# Interface edits in a nanobody designed against a Terrabacteria group-specific protein

## The starting interface

The starting design was a 115-residue nanobody (VHH) modelled against the strands and adjoining loops of a group-specific protein from the Terrabacteria group. All structures were computed, and every verdict on binding was a prediction drawn from a modelled interface, not a measurement.

Target sequence: MVEVCILDWKLTIDKEKTNALYMTHLQAGDPLAYQNFILANEKLDEELLHFSKSLGLNLQQPTLLNAFPVDGQQIMYSGYYTVCGEIVEGEMDAWDVIIGEHCFSLVEEESILALTEPHFHIGFEVVLQWLLPQSLELMKK

Starting binder sequence: QLQLVESGGGLVQAGGSMRLSCAASRNIRNTFMGWHRQAPGKQRELVAKILLGSTNYADSVKGRFTISRDNTKNTVYLQMNSLKVEDTAVYYCAAERLLLNKTYWGQGTQVTVSS

Co-folded model of the target and the binder:
Amino acid sequence: MVEVCILDWKLTIDKEKTNALYMTHLQAGDPLAYQNFILANEKLDEELLHFSKSLGLNLQQPTLLNAFPVDGQQIMYSGYYTVCGEIVEGEMDAWDVIIGEHCFSLVEEESILALTEPHFHIGFEVVLQWLLPQSLELMKK
Amino acid sequence: QLQLVESGGGLVQAGGSMRLSCAASRNIRNTFMGWHRQAPGKQRELVAKILLGSTNYADSVKGRFTISRDNTKNTVYLQMNSLKVEDTAVYYCAAERLLLNKTYWGQGTQVTVSS
């Protein structure tokens, strides 16, 4: 367990247990949306990379990923990452931690994972480019 | 927690114009923002919505209403032109955090269109 501070957040994190969550995780949902999510997030800036490493996250493997086409060239992703540990301080649902194109927030969400250990969720929202050759209109259906 | 405050409503003659504003207390950069309305005895209905620059409108207001946003002011606008008596309603600003399936509502502002 280590202490991590991000803006107004004060967290205690088990990085090894957090990282272990992402070893057997299977993504549900639209395969094209997930494929684009991985591609569009392939090049992380230093601040976003530091954020993910300090929490033990794999930013390409969210616990939950929702996708909403914005137009023919952009897609909005929302979801959350699960972290093993506890929230010591931080406002829920504030959405004011901004790193590059990502907005993050502490969220109260019922986990889809069967975890008995202390954990919490970090919600995210990001609008990314649609980089795949397939038309984004195919996803709307 | 996100709070929304509408302003700009009032009385206007048919054929007239009116602009509504919705000030948000938090960052709305990646949030679906919208305007809904509720006429007396009717269900609340979507009027317009915007995410970034992408907009959608109810058929009854297409060509007459324009939704826009100013992210530096965390404010969303509804420009209403060629107003009709049937546009009379309480207009509500809404923000949708889709992750939590949660909608934040303003208090509403009355728009009354007289013939």

Residues were numbered sequentially along each chain, not by an antibody scheme. In the binder's CDR3, Arg97 lay against target Trp95 and formed a salt bridge with target Glu125, while Leu98 and Leu99 covered nonpolar surface. In CDR1, Arg26 and Arg29 paired with target Glu91 and Glu101, respectively. In CDR2, Leu51 met target Val70 and Met76, and Leu52 met target Val127. Each mutant was made from, and compared with, the best design so far, termed the reference.

## CDR3 and CDR1 near target Trp95 and Glu125

Against the reference, R97E was predicted to leave the nanobody a far poorer binder, and it was not kept. Binder Arg97 had contacted target Trp95 and Glu125, but the mutant could not be placed reliably on the target. Reversing the charge presumably turned attraction to Glu125 into repulsion.

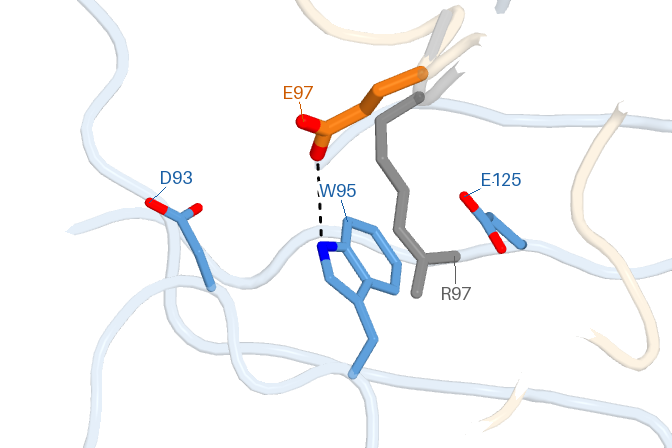
Binder edit R97E, with the old side chain in gray, the new one in orange, and target Asp93, Trp95 and Glu125 in blue. Here and below, any dashes link polar atoms that lie close in one sampled model; the text follows the consensus of the predictions, so the two can differ.

As far as predicted binding went, R97H was strongly detrimental and was discarded. Again, no dependable pose emerged. Histidine is shorter than arginine and mostly uncharged at neutral pH, so it probably could not replace the salt bridge to target Glu125.

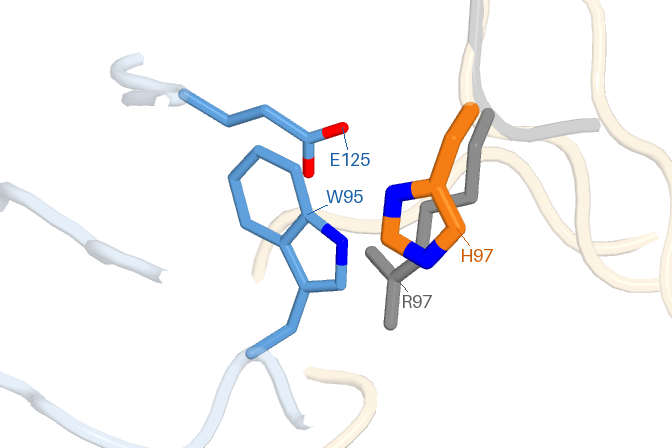
Binder edit R97H with target Trp95 and Glu125.

T31I gave what was likely a better binder than the reference in the model, and it was carried forward. Binder Thr31 had only grazed target Glu125, whereas Ile31 rested against target Trp95, whose indole ring plausibly suited a nonpolar neighbour. Binder Leu2 and Asn27 also gained contacts with Trp95, and binder Arg26 paired with target Asp96. In exchange, binder Leu99 left Trp95 and binder Tyr104 lost its hydrogen bond to target Asp93.

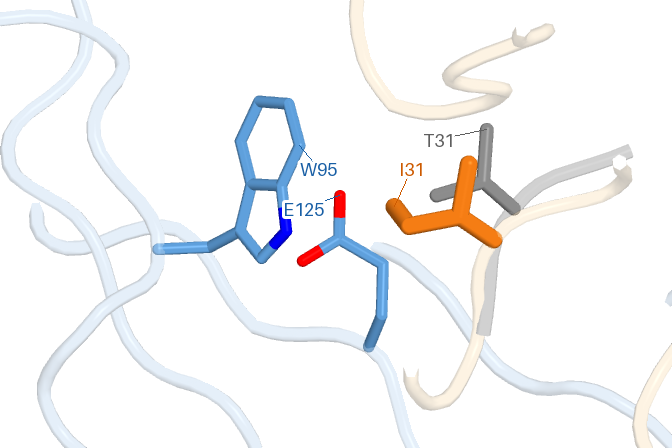
Binder edit T31I with target Trp95 and Glu125.

For binding to the target, N30G was computed to be strongly detrimental, and it was dropped. Binder Asn30 had hydrogen-bonded to the backbone of target Glu101 and Glu125 and lain against target Cys103. Glycine only brushed target Met76 and Glu125, and binder Leu2 and Asn27 lost their hold on target Trp95. Removing the side chain may have both stripped an anchor and loosened CDR1.

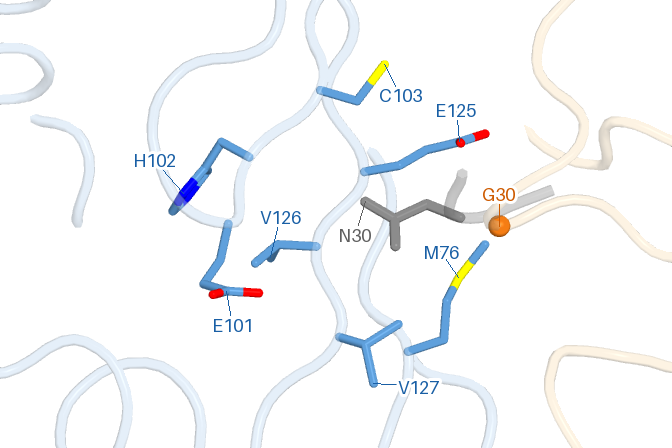
Binder edit N30G with target residues including Met76, Glu101, Cys103 and Glu125.

## CDR2 and CDR3 near the target's acidic side chains

Our calculations indicated that S54D disfavored complex formation, so the T31I design remained the reference. Binder Ser54 had hydrogen-bonded to the backbone of target Val70. Aspartate gave up that bond and put a negative charge close to target Asp71, which probably added repulsion.

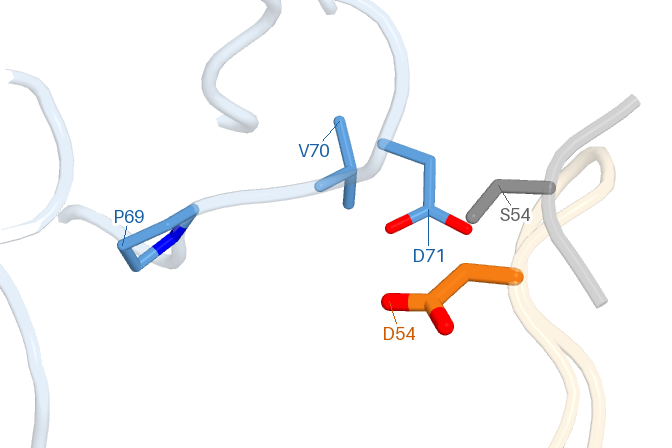
Binder edit S54D with target Pro69, Val70 and Asp71.

The prediction for K102Y was, in short, much worse binding, and the edit was set aside. Binder Lys102 had formed a salt bridge with target Asp93, which neutral tyrosine cannot do. The mutant gave no trustworthy pose, leaving it unclear whether the bulky ring also contributed.

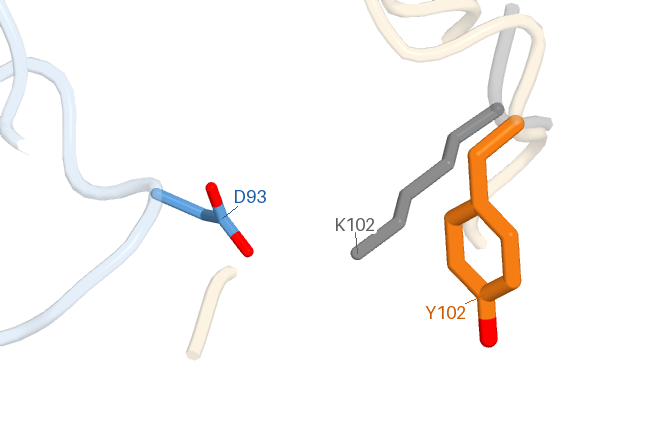
Binder edit K102Y with target Asp93.

Relative to the reference, Y104F was predicted to yield a poorer binder and was not retained. Binder Tyr104 had leaned on target Trp95; phenylalanine kept that contact and also touched target Asp93. Elsewhere, binder Asn27 lost its backbone hydrogen bond to Trp95, and binder Leu99 traded target Gly123 for Leu64 and Tyr80. The local contacts did not explain the cost of removing the hydroxyl.

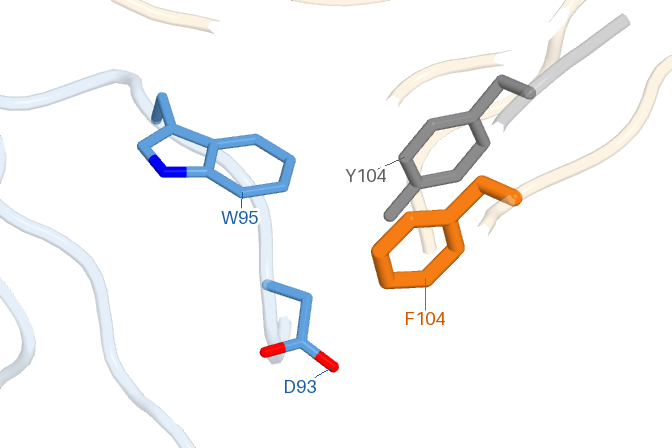
Binder edit Y104F with target Asp93 and Trp95.

Where modelled binding was concerned, R97S was detrimental, and arginine stayed. Binder Arg97 had combined packing against target Trp95, a hydrogen bond to target Ser105 and a salt bridge with target Glu125. Serine made no lasting contact, probably being too short to reach. Binder Arg26 switched to Glu125, but gave up its salt bridges with target Glu91 and Asp96.

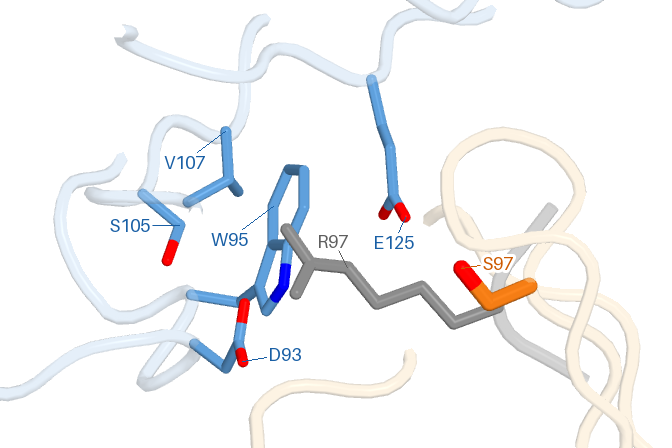
Binder edit R97S with target residues including Trp95, Ser105 and Glu125.

## CDR1 and CDR3 along target Asp93 to Ser105

N30W produced a nanobody expected to bind better than the reference, and it was carried forward alongside T31I. Like asparagine, binder Trp30 hydrogen-bonded to the backbone of target Glu101 and touched target Cys103 and Glu125. It lost the bond to the Glu125 backbone but spread over target Ile98, Glu101 and His102. The broader packing plausibly outweighed that loss. Binder Tyr104 also regained its hydrogen bond to target Asp93, and binder Arg26 exchanged target Asp96 for the backbone of target Ala94.

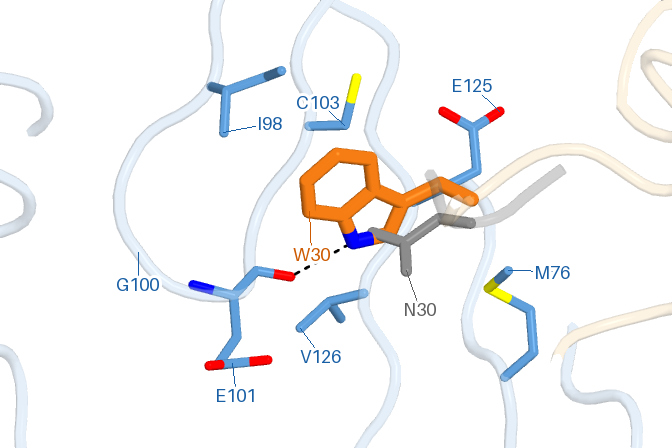
Binder edit N30W with target residues including Ile98, Glu101, Cys103 and Glu125.

For target binding, I31W was predicted to be highly detrimental, and it was rejected. Both side chains contacted target Trp95, but with tryptophan, binder Leu2 lost that residue and binder Trp30 lost target His102 while gaining target Met76. The larger ring may have displaced its neighbours, although the contacts did not fully account for so large a penalty.

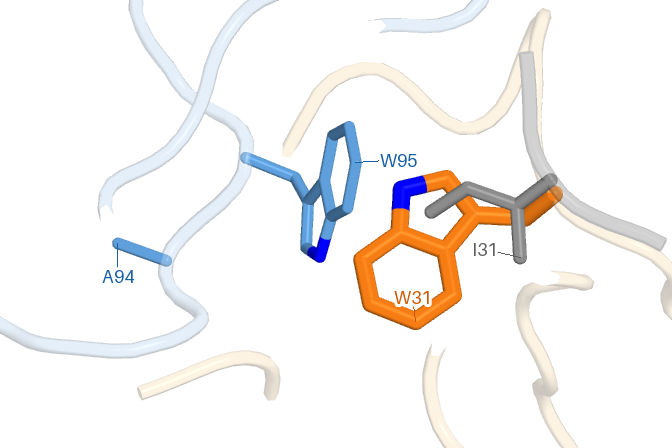
Binder edit I31W with target Ala94 and Trp95.

Our calculations indicated that R97S, now made in the T31I/N30W reference, strongly disfavored complex formation, and it was again discarded. Here binder Arg97 had bridged to target Asp93 as well as Glu125, while still contacting target Trp95 and Ser105. Serine held none of these partners. The additional salt bridge at stake may explain why the edit cost more than before.

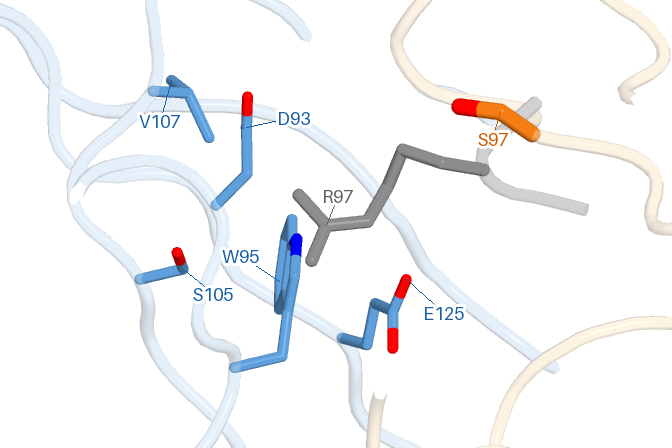
Binder edit R97S with target Asp93, Trp95, Ser105, Val107 and Glu125.

In brief, K102D was expected to worsen binding and was not adopted. The salt bridge from binder Lys102 to target Asp93 disappeared, and aspartate found no stable partner. Together with K102Y, this suggested that a positive charge mattered here, though charge alone did not explain why tyrosine was the more damaging.

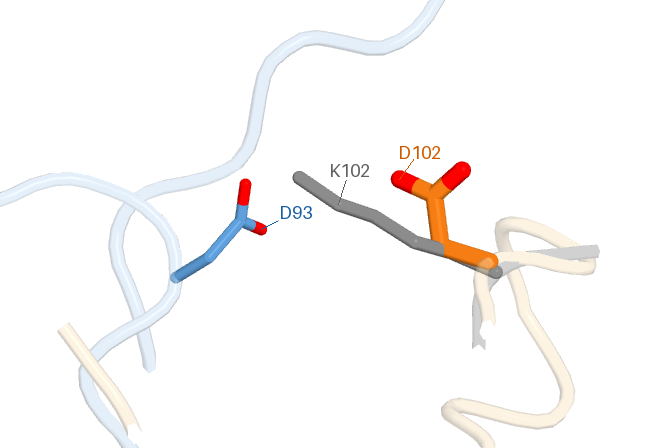
Binder edit K102D with target Asp93.

## CDR2 near target Val70, Met76 and Val127

Against the reference, L51G was predicted to leave a weaker binder, so leucine was retained. Binder Leu51 had covered target Val70 and Met76, whereas glycine made no persistent contact. Binder Leu52 moved onto Met76 and off target Val127, and binder Phe32 lost target Phe68. The neighbouring leucine apparently could not cover this hydrophobic patch alone.

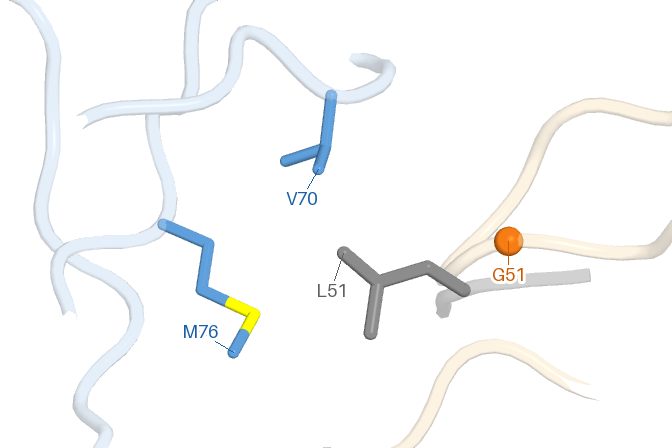
Binder edit L51G with target Val70 and Met76.

As far as computed binding went, L52M was about neutral, and the reference was unchanged. Binder Leu52 had touched target Val70 and Val127, and methionine kept only the latter. A nonpolar side chain of similar size seemed an adequate substitute.

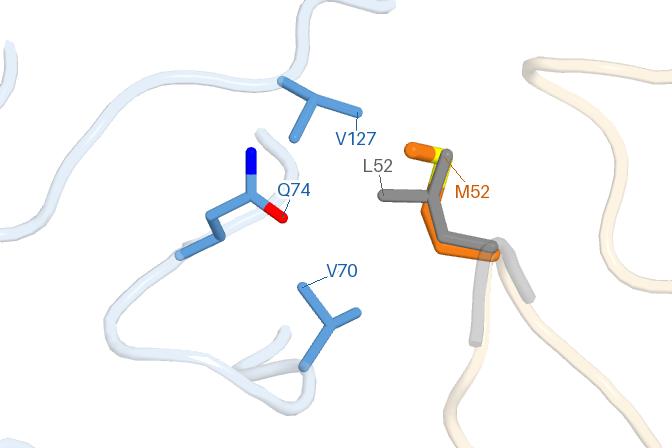
Binder edit L52M with target Val70, Gln74 and Val127.

## CDR1 near target Glu101

W30Y gave a nanobody predicted to bind less well than the reference, and it was not kept. Binder Tyr30 preserved the hydrogen bond to the backbone of target Glu101 and added one to its side chain. However, its packing shifted from target Ile98, Glu101 and His102 toward target Met76, Val126 and Val127. The surface covered by tryptophan was apparently worth more than the extra hydrogen bond.

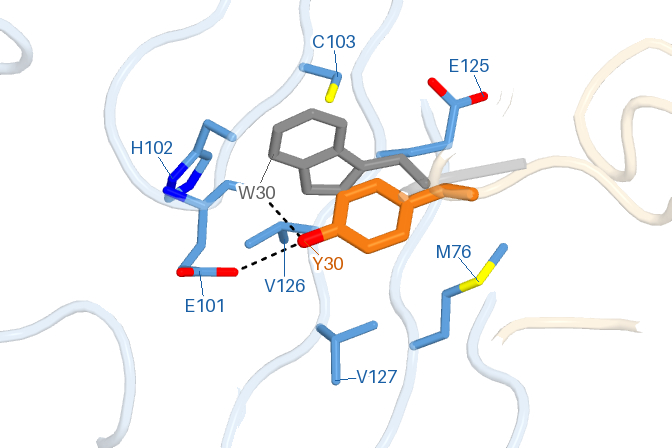
Binder edit W30Y with target residues including Met76, Glu101, His102 and Val127.

For binding to the target, R29G was modelled as detrimental and was left out. Binder Arg29 had formed a salt bridge with target Glu101, and glycine offered no consistent contact in its place. Binder Arg26 also lost its hydrogen bond to target Ala94, and binder Phe32 left target Phe68, so loop flexibility may have compounded the loss of charge.

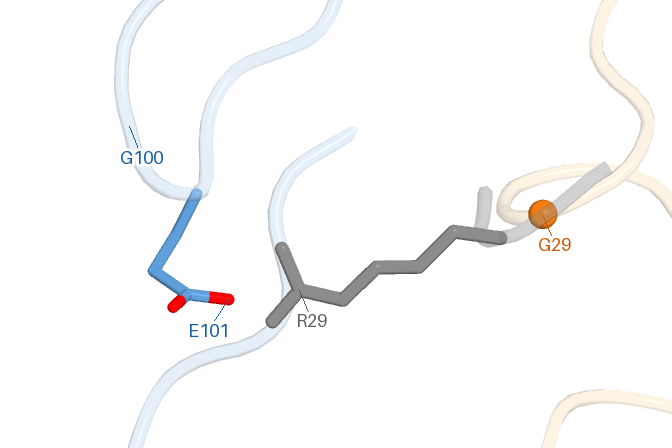
Binder edit R29G with target Gly100 and Glu101.

## The whole interface

The best design overall carried T31I and N30W. It was predicted to bind far better than the starting design, although confidence in its modelled interface was only moderate.

Final binder sequence: QLQLVESGGGLVQAGGSMRLSCAASRNIRWIFMGWHRQAPGKQRELVAKILLGSTNYADSVKGRFTISRDNTKNTVYLQMNSLKVEDTAVYYCAAERLLLNKTYWGQGTQVTVSS

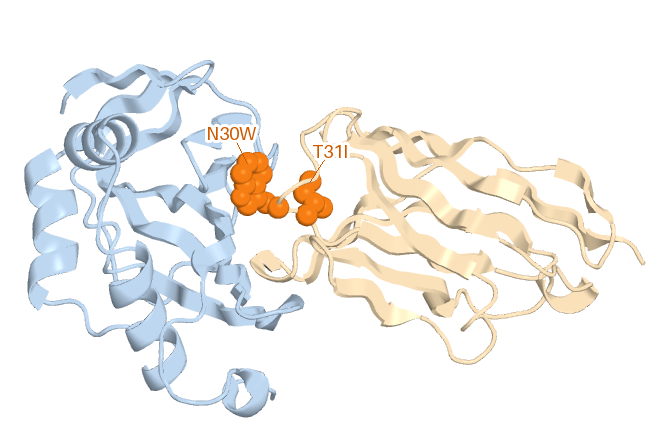
The whole final complex, with the target in pale blue, the binder in pale orange, and the side chains changed by T31I and N30W as orange spheres.

The predictions favored a binder that met this target's acidic residues with long, positively charged side chains: Arg97 against target Asp93 and Glu125, Lys102 against target Asp93, and Arg29 against target Glu101. They also favored nonpolar side chains sized to each site. On the binder, this meant tryptophan at position 30 across target Ile98 and Glu101 to Cys103, isoleucine at 31 on target Trp95, leucine at 51 on target Val70 and Met76, and either leucine or methionine at 52 on target Val127. Tyrosine was preferred to phenylalanine at binder position 104. The binder edits they disfavored included replacing those positive side chains, placing an acid beside target Asp71, enlarging position 31 to tryptophan, and cutting positions 29, 30 or 51 back to glycine.